A phenylalanine on one of the target's helices sat at the heart of this site, with three of the starting binder's four helices gathered around its ring. The target was an HTH luxR-type domain-containing protein from Chloroflexi bacterium RBG_16_64_32, and the binder was a 70-residue minibinder.

Target sequence: MGLSFFGRNRETTEASPTDAASTDKRYKAYFPRLFTYVRSCVGGDMRAQDIAVEAFTRAFSRAGDSHEDRFRTVLFRTARRLCRPALKDGNASNGDALNAREREVISLVFDAGLTRNQIASLFRIRETTVGALLMSGLRKLKDQTSPAVAAAYLQMV

Starting binder: DLKEALKEPLKGFINNAAYLQSDEAIEIVKELIEIVEENDDEKALKKIEEKIQKLSDYQKAKLSAIIISA

In silico complex, binder last:
Amino acid sequence: MGLSFFGRNRETTEASPTDAASTDKRYKAYFPRLFTYVRSCVGGDMRAQDIAVEAFTRAFSRAGDSHEDRFRTVLFRTARRLCRPALKDGNASNGDALNAREREVISLVFDAGLTRNQIASLFRIRETTVGALLMSGLRKLKDQTSPAVAAAYLQMV
Amino acid sequence: DLKEALKEPLKGFINNAAYLQSDEAIEIVKELIEIVEENDDEKALKKIEEKIQKLSDYQKAKLSAIIISA
Repeated sequence: MGLSFFGRNRETTEASPTDAASTDKRYKAYFPRLFTYVRSCVGGDMRAQDIAVEAFTRAFSRAGDSHEDRFRTVLFRTARRLCRPALKDGNASNGDALNAREREVISLVFDAGLTRNQIASLFRIRETTVGALLMSGLRKLKDQTSPAVAAAYLQMV
Repeated sequence: DLKEALKEPLKGFINNAAYLQSDEAIEIVKELIEIVEENDDEKALKKIEEKIQKLSDYQKAKLSAIIISA
């Protein structure tokens, strides 16, 4: 007969310690990666904080009880949606060789640490397409960036 | 109120990421450039994913400034 959710009908008359610990663990697991991704999208620390917190708030509301894969997907889709105005406005990057999809895939790999499979699920595209976007974008960046240029940027920070 | 509580760990993360050593980040960039020169894309992609999996969140944040800003 399957499991029944009598807790659902009772609307959590008390917060479960396991639920609170699970929520805190998920927040700590994802907030640095989500923030870094959002900051790359919008370019400002304060704006990125507000968007990251909003994305978490919505993801916990919509998918807090879900398995990790679904929660991660909802979280990053929500953040991506919140960043969408900045993505369209923000960047003709210097050199203009890097298209928006390549930039986003690179950011999800390097900022958020997502695998090709996770990004493919996020975008609802094939993993091989993610791989092609990643390699195409990285080759463009290699042509624009040398180790000496990278060192100069790091010293400016 | 929840939103304010969530902001405190983020502020700590941002401050700590600013102090990551530049020399370490430069070496990681050099390694990534070498990987991108692989002719076998699948081999390159696997190496990239393995490298990224081993990085801390602070290392990723520092690299983000280099790679995306370029």

That residue was Phe110. Binder helices 2 and 3 also covered the target's Met135 and neighboring basic residues, while helix 1 lay along its Tyr27, Phe31 and Phe35. All the complexes here were modeled, so every binding outcome is a prediction and not a measurement. Each variant was built on the best design so far, the template, and compared with it.

## Variant 1: Ile33Leu, Ile52Ala

This pair was predicted to be neutral, so the template stayed. On helix 2, Leu33 remained against the target's Lys142 and traded Pro147 for Thr145. On helix 3, Ala52 still reached the target's Val109 and Phe110, suggesting that this spot did not need isoleucine's bulk.

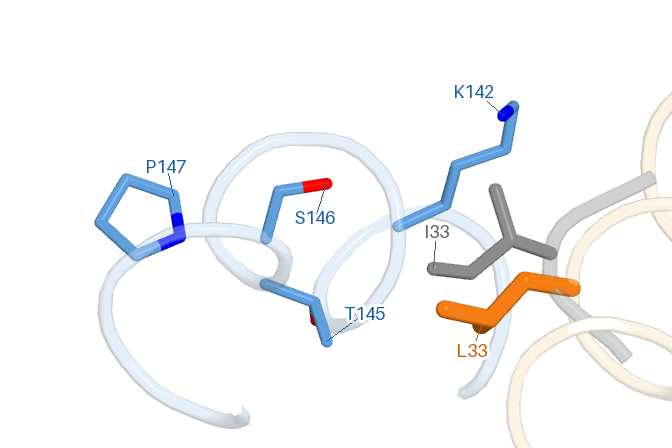
Ile33Leu beside target Lys142, Thr145 and Pro147, with the old side chain gray, the new one orange and target residues blue. In every panel, a dashed line is a polar contact in that particular model; some don't hold up in repeat predictions, and the text doesn't count them.

## Variant 2: Ala44Met, Leu45Phe

The variant ranked worse and was dropped. Both edits enlarged helix 3 side chains facing the target's Met135. Met44 additionally reached target Leu138, and Phe45 kept leucine's partners: Arg116, Gly131, Leu134 and Met135. However, the binder's Asp41 and Val36 lost hold of target Arg139, perhaps because the added bulk displaced them.

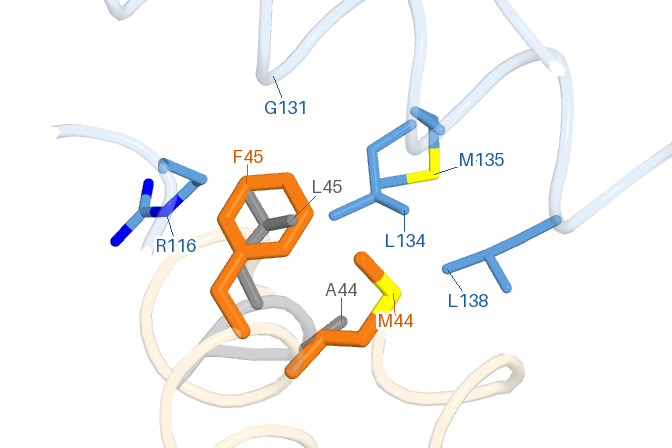
Leu45Phe and Ala44Met with target Arg116, Gly131, Leu134, Met135 and Leu138.

## Variant 3: Lys7Met, Val29Ala

Predicted affinity was about unchanged, and neither edit was kept. In helix 1, Lys7's salt bridge to target Asp50 gave way to methionine contacts with Gln49 and Val53, possibly an even exchange. Position 29 in helix 2 only grazed the target, before and after.

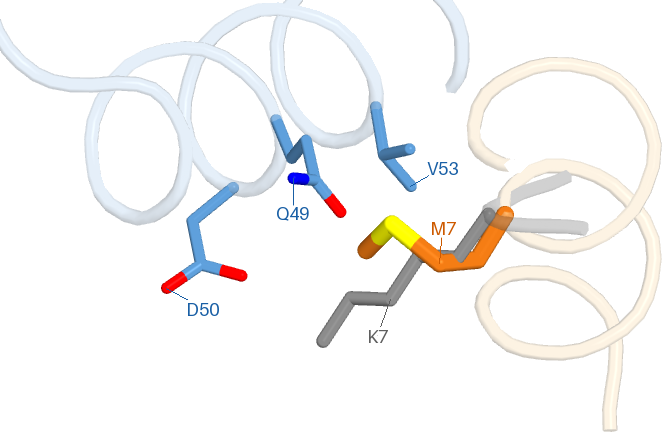
Lys7Met near target Gln49, Asp50 and Val53.

## Variant 4: Leu6Lys, Pro9Lys, Leu45Met

These edits gave a poorer predicted binder and were discarded. Leu6 and Pro9 had rested on the target's Tyr27, with Val53 and Phe31 as their respective further partners. Neither lysine made a lasting contact, and the binder shifted. Met45 retained leucine's neighbors, so the likelier problem was charge replacing helix 1's nonpolar face.

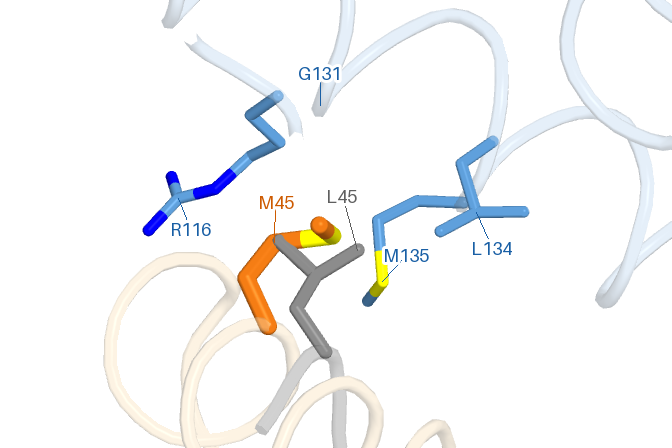
Leu45Met among target Arg116, Gly131, Leu134 and Met135.

## Variant 5: Ala25Glu, Leu32Thr, Asp41Glu

The combination was predicted to be deleterious, leaving the template in place. Position 25 stayed off the interface. Thr32 in helix 2 still met target Phe110, though with less nonpolar surface to offer than leucine. Glu41, at the start of helix 3, kept target Met135 but lost aspartate's salt bridge to Arg139. Either change could have contributed.

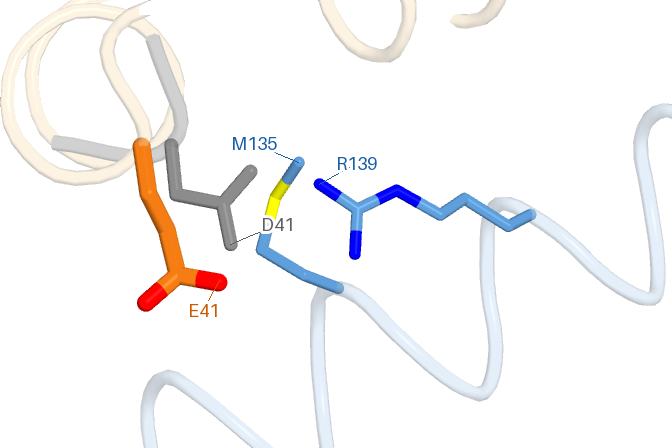
Asp41Glu beside target Met135 and Arg139.

## Variant 6: Leu45Gln, Ile52Phe, Ile67Met

This variant ranked far worse and was rejected. It could not be placed reliably on the target, so its contacts were unknown. In the template, Leu45 had lain against target Leu134 and Met135, while Ile52 and helix 4's Ile67 flanked Phe110. A polar amide at the first patch or crowding at the second might have been responsible.

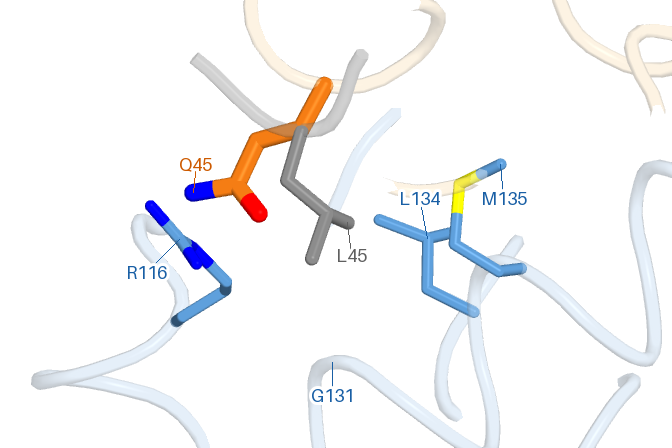
Leu45Gln laid onto the template's pose, with target Arg116, Gly131, Leu134 and Met135.

## Variant 7: Asp41Ser, Ile68Lys

The edits were expected neither to help nor to hurt and were not retained. Ser41 gave up the salt bridge to target Arg139, and Lys68, near the end of helix 4, left the target's Ile106 and Ser107 and only brushed Ser40. The bridge thus seemed dispensable, which casts more suspicion on Leu32Thr in variant 5.

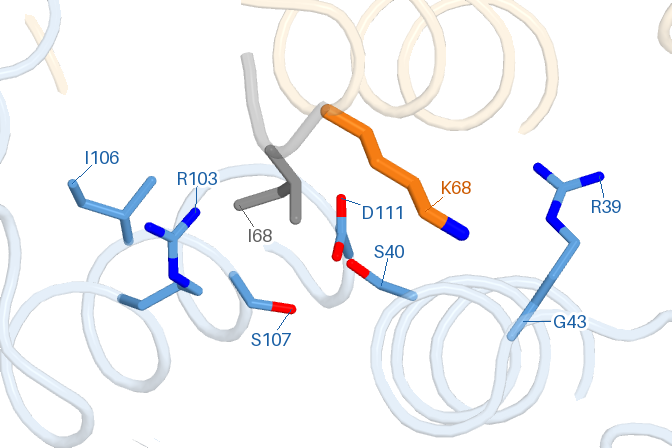
Ile68Lys with target residues including Ser40, Ile106 and Ser107.

## Variant 8: Lys7His, Leu32Lys, Ile66Leu

Predicted affinity decreased sharply, and the template stood. No trustworthy binding mode emerged. The original residues had met the target's Asp50, Phe110 and Leu154, respectively. Since the Asp50 bridge had already been lost without evident harm and Ile66Leu was conservative, a charge at position 32 beside Phe110 was the most plausible cause.

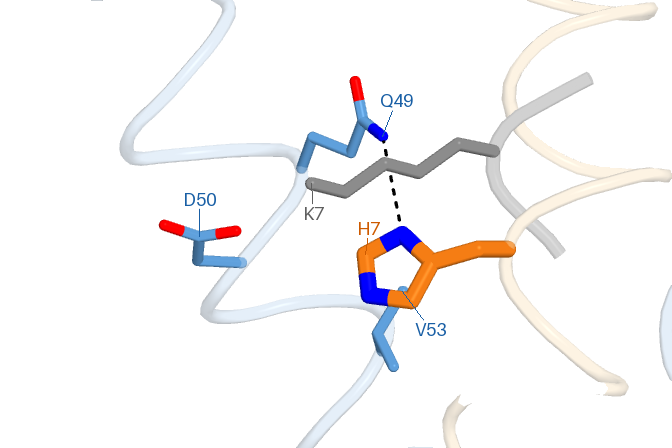
Lys7His near target Gln49, Asp50 and Val53.

## Variant 9: Ile14Leu, Ile33Leu, Lys60Arg

The trio was predicted to be beneficial and became the template. Leu14 in helix 1 kept target Phe35, and Leu33 kept Lys142 while leaving Pro147. In helix 4, Lys60 had touched target Gly113; arginine reached Phe110 too, despite approaching the like-charged Arg33. Its broad guanidinium group may have suited that ring, although no edit was isolated.

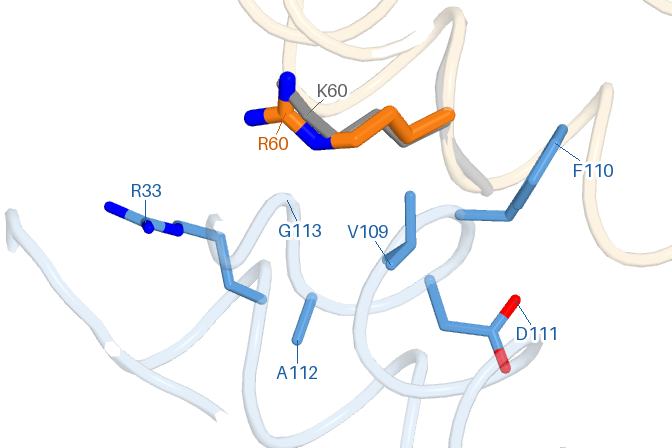
Lys60Arg with target residues including Arg33, Phe110 and Gly113.

## Variant 10: Leu6Phe, Lys7Pro

This variant ranked about level with the template and was set aside. Leu6 had contacted the target's Tyr27 and Phe31, whereas Phe6 met Tyr27 and Asp24. Pro7 lost lysine's faint touch on target Gln49. The binder shifted, so it may have accommodated even a helix-disrupting proline by resettling.

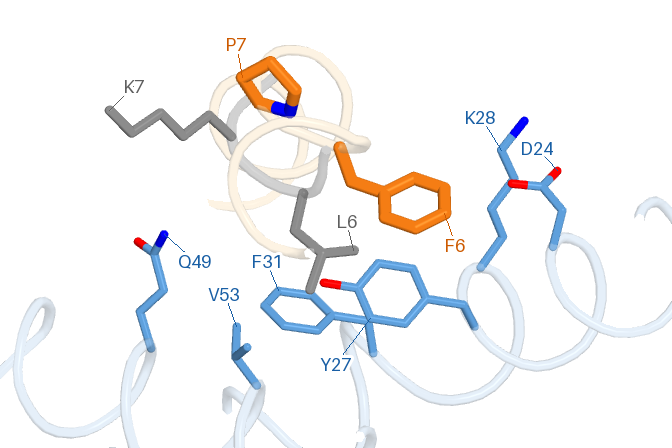
Leu6Phe and Lys7Pro near target Asp24, Tyr27, Phe31 and Gln49.

## Variant 11: Leu45Trp, Gln53Leu, Arg60Tyr

The result was a much poorer predicted binder, and it was discarded. Modeling found no dependable pose. Tryptophan may have been too large for Leu45's place beside target Gly131 and Met135. However, Gln53Leu in helix 3 also removed a side chain that hydrogen-bonded to the target's Gly113 backbone, and Arg60Tyr replaced a partner of Phe110.

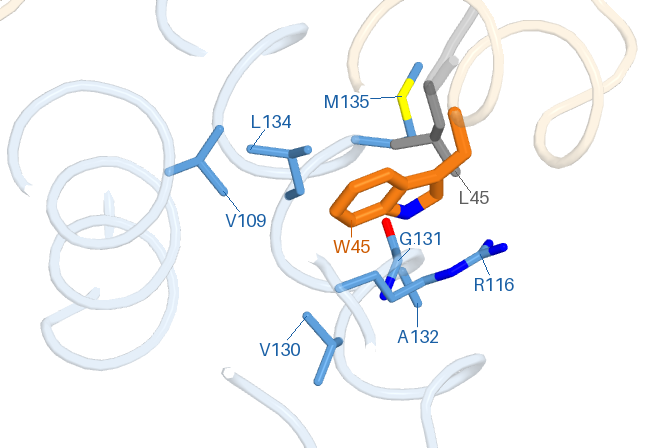
Leu45Trp with target residues including Arg116, Gly131, Leu134 and Met135.

## Variant 12: Lys46Leu, Ile52Gln

Predicted affinity increased, and both helix 3 edits entered the template. Position 46 only skimmed target Arg116 in either form. Gln52 preserved the contacts with target Val109 and Phe110, reached Gly113 and hydrogen-bonded to the Leu114 backbone. The binder's Arg60 also gained hydrogen bonds to the Val109 and Phe110 backbone. Removing isoleucine's branched bulk may have opened access to these polar groups.

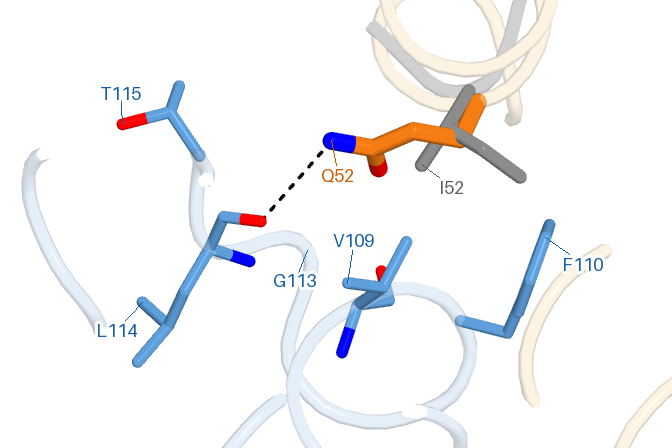
Ile52Gln beside target Val109, Phe110, Gly113 and Leu114.

## Variant 13: Leu6Tyr, Ala44Asn

These edits were expected to hurt and were not kept. Position 6 moved from the target's Phe31 to Tyr27, and Asn44 stayed against Met135. The contacts explained little. Phenylalanine had been tolerated at position 6, so the extra hydroxyl, or a larger, polar residue facing methionine at position 44, might have been the cost.

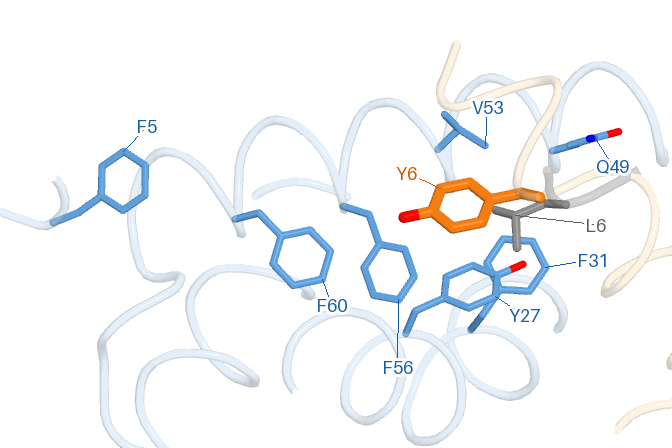
Leu6Tyr with target residues including Tyr27 and Phe31.

## Variant 14: Pro9Glu, Ala61Tyr, Ala65Leu

This variant ranked better and took over as the template. Pro9 had touched target Leu3, whereas Glu9 lay against Phe31, and removing proline may have steadied helix 1. In helix 4, Ala61 had made a backbone hydrogen bond to target Arg39; Tyr61 instead leaned on both Arg39 and Phe35, a natural setting for an aromatic ring. Leu65 added only a glancing touch on Arg39. The edits' individual shares were unresolved.

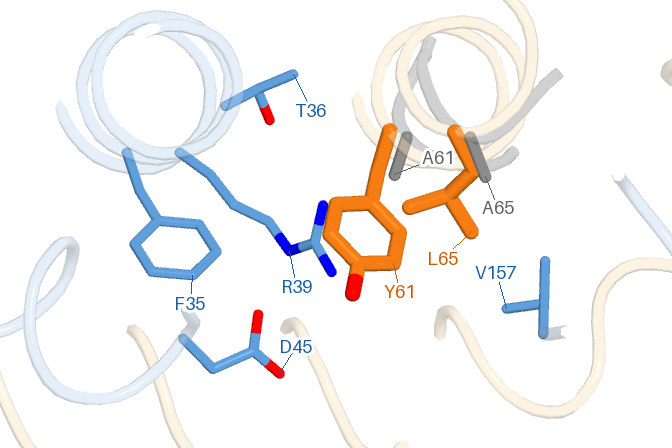
Ala61Tyr and Ala65Leu near target Phe35, Thr36 and Arg39.

## Variant 15: Gln52Ala, Ile68Asn

The pair produced a better predicted binder and was carried forward. Ala52 kept target Val109 and Phe110 but lost Gly113 and the Leu114 hydrogen bond, so that bond was apparently not essential. Ile68 had come to rest against target Ser40, and Asn68 added a hydrogen bond there. Matching an amide to a hydroxyl plausibly helped, though Gln52Ala may have contributed too.

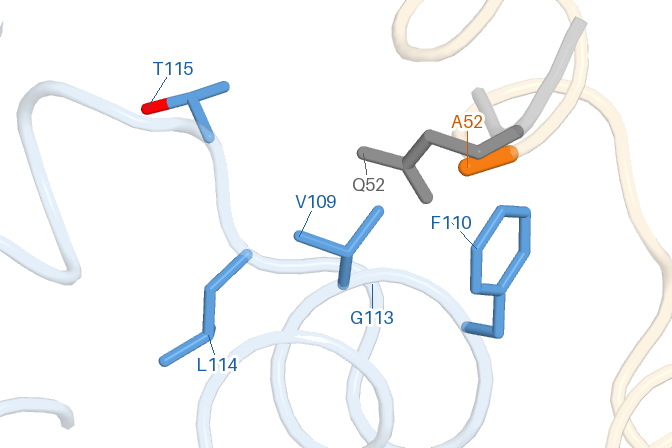
Gln52Ala beside target Val109, Phe110, Gly113 and Leu114.

## Variant 16: Tyr61Phe, Leu63Ile

These helix 4 edits were predicted to be neutral, and the template was retained. Phe61 met the target's Phe35 and Arg39 just as tyrosine had, suggesting that the hydroxyl mattered little. Ile63 lost leucine's contact with target Phe110 without an evident penalty.

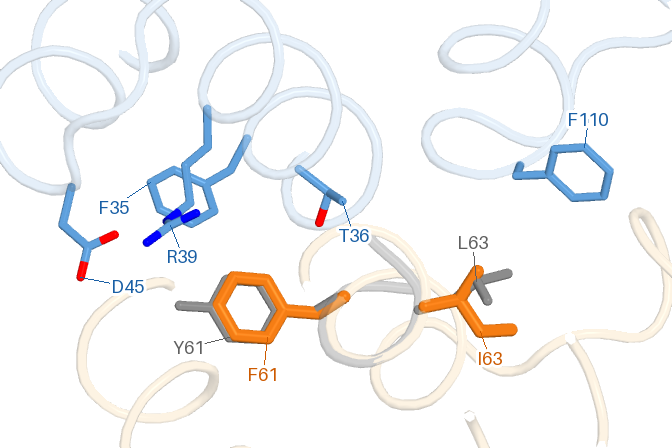
Tyr61Phe and Leu63Ile with target Phe35, Arg39 and Phe110.

## Variant 17: Glu9Lys, Phe13Lys, Leu33Asn

Predicted affinity decreased, and the edits were dropped. Lys9 kept glutamate's contact, by then with target Tyr27, and added a salt bridge to Asp24. Lys13 in helix 1 still met target Pro32, and Asn33 still met Lys142. The partners survived, but trading two hydrophobic side chains for polar ones probably made those contacts less favorable.

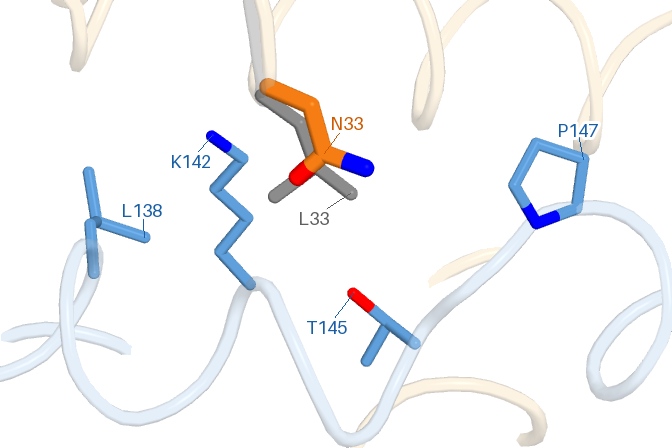
Leu33Asn near target Leu138, Lys142, Thr145 and Pro147.

## Variant 18: Leu2Ile, Phe13Arg, Glu38Asp

This variant ranked worse and was not adopted. At the start of helix 1, Leu2 had lain against the target's Tyr27 and Phe60, but the beta-branched isoleucine held neither. Arg13 stayed by target Pro32, again replacing a ring with a charge, and Asp38, in a loop, lost a marginal contact with target Arg139. Weakened nonpolar contact along helix 1 seemed the likeliest reason.

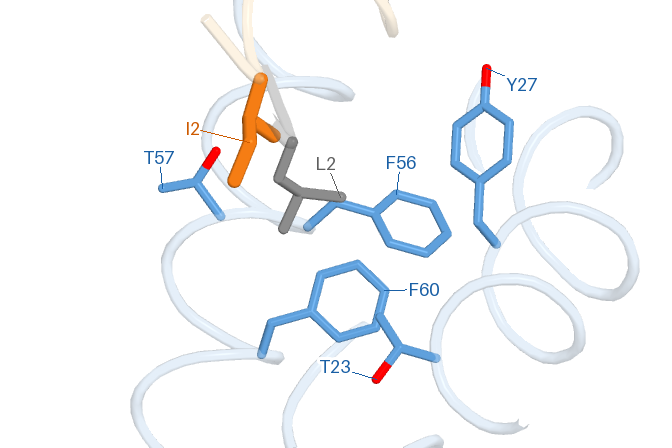
Leu2Ile with target residues including Tyr27, Phe56 and Phe60.

## Variant 19: Leu14Tyr, Gln53Glu

The pair was predicted to be strongly deleterious and was rejected. Tyr14 kept target Phe35 and gained a hydrogen bond to Asp45, but the binder's Leu2, Lys3 and Leu6 lost their contacts with target Phe60, Thr57 and Phe56. The larger ring may have levered helix 1 out of position. Glu53 only grazed target Thr115, though its new charge could also have mattered.

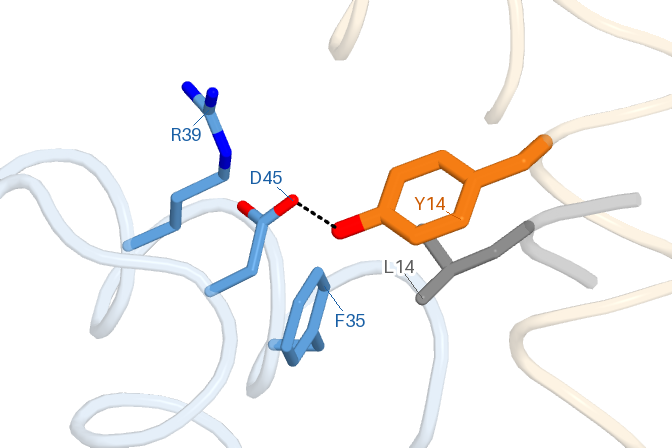
Leu14Tyr beside target Phe35, Arg39 and Asp45.

## What the target wants

The best design was variant 15, which ranked far better than the start in the predictions and had a confidently modeled interface. It carried Pro9Glu, Ile14Leu, Ile33Leu, Lys46Leu, Ile52Ala, Lys60Arg, Ala61Tyr, Ala65Leu and Ile68Asn.

Final binder: DLKEALKEELKGFLNNAAYLQSDEAIEIVKELLEIVEENDDEKALLKIEEKAQKLSDYQRYKLSLIINSA

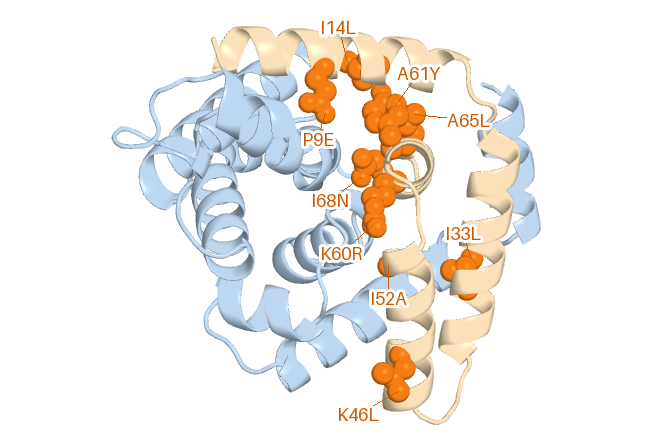
The whole final complex, with the target pale blue, the binder pale orange and side chains that differ from the start as orange spheres.

Edits always came in groups, so these preferences are inferences. Around target Phe110, the predictions favored aliphatic binder residues at 32 and 48, arginine at 60, and alanine or glutamine at 52. Against target Met135, they favored Ala44 and Leu45, with binder Val36 alongside and Glu42 and Glu49 pairing with target Arg116. Every variant that altered 44 or 45 ranked worse.

Along the target's aromatic patch, the predictions favored leucines at binder positions 2, 6, 10 and 14, phenylalanine at 13, and an aromatic ring at 61 against target Phe35 and Arg39. Asparagine at 68 suited target Ser40, while the salt bridges from binder positions 7 and 41 appeared optional.

The changes to avoid, on these predictions, were polar or charged residues at binder positions 32 and 33, positive charge at 6 or 13, and extra bulk at 14, 44 or 45. A new hydrogen bond or salt bridge did not rescue variants that disturbed the nonpolar fit.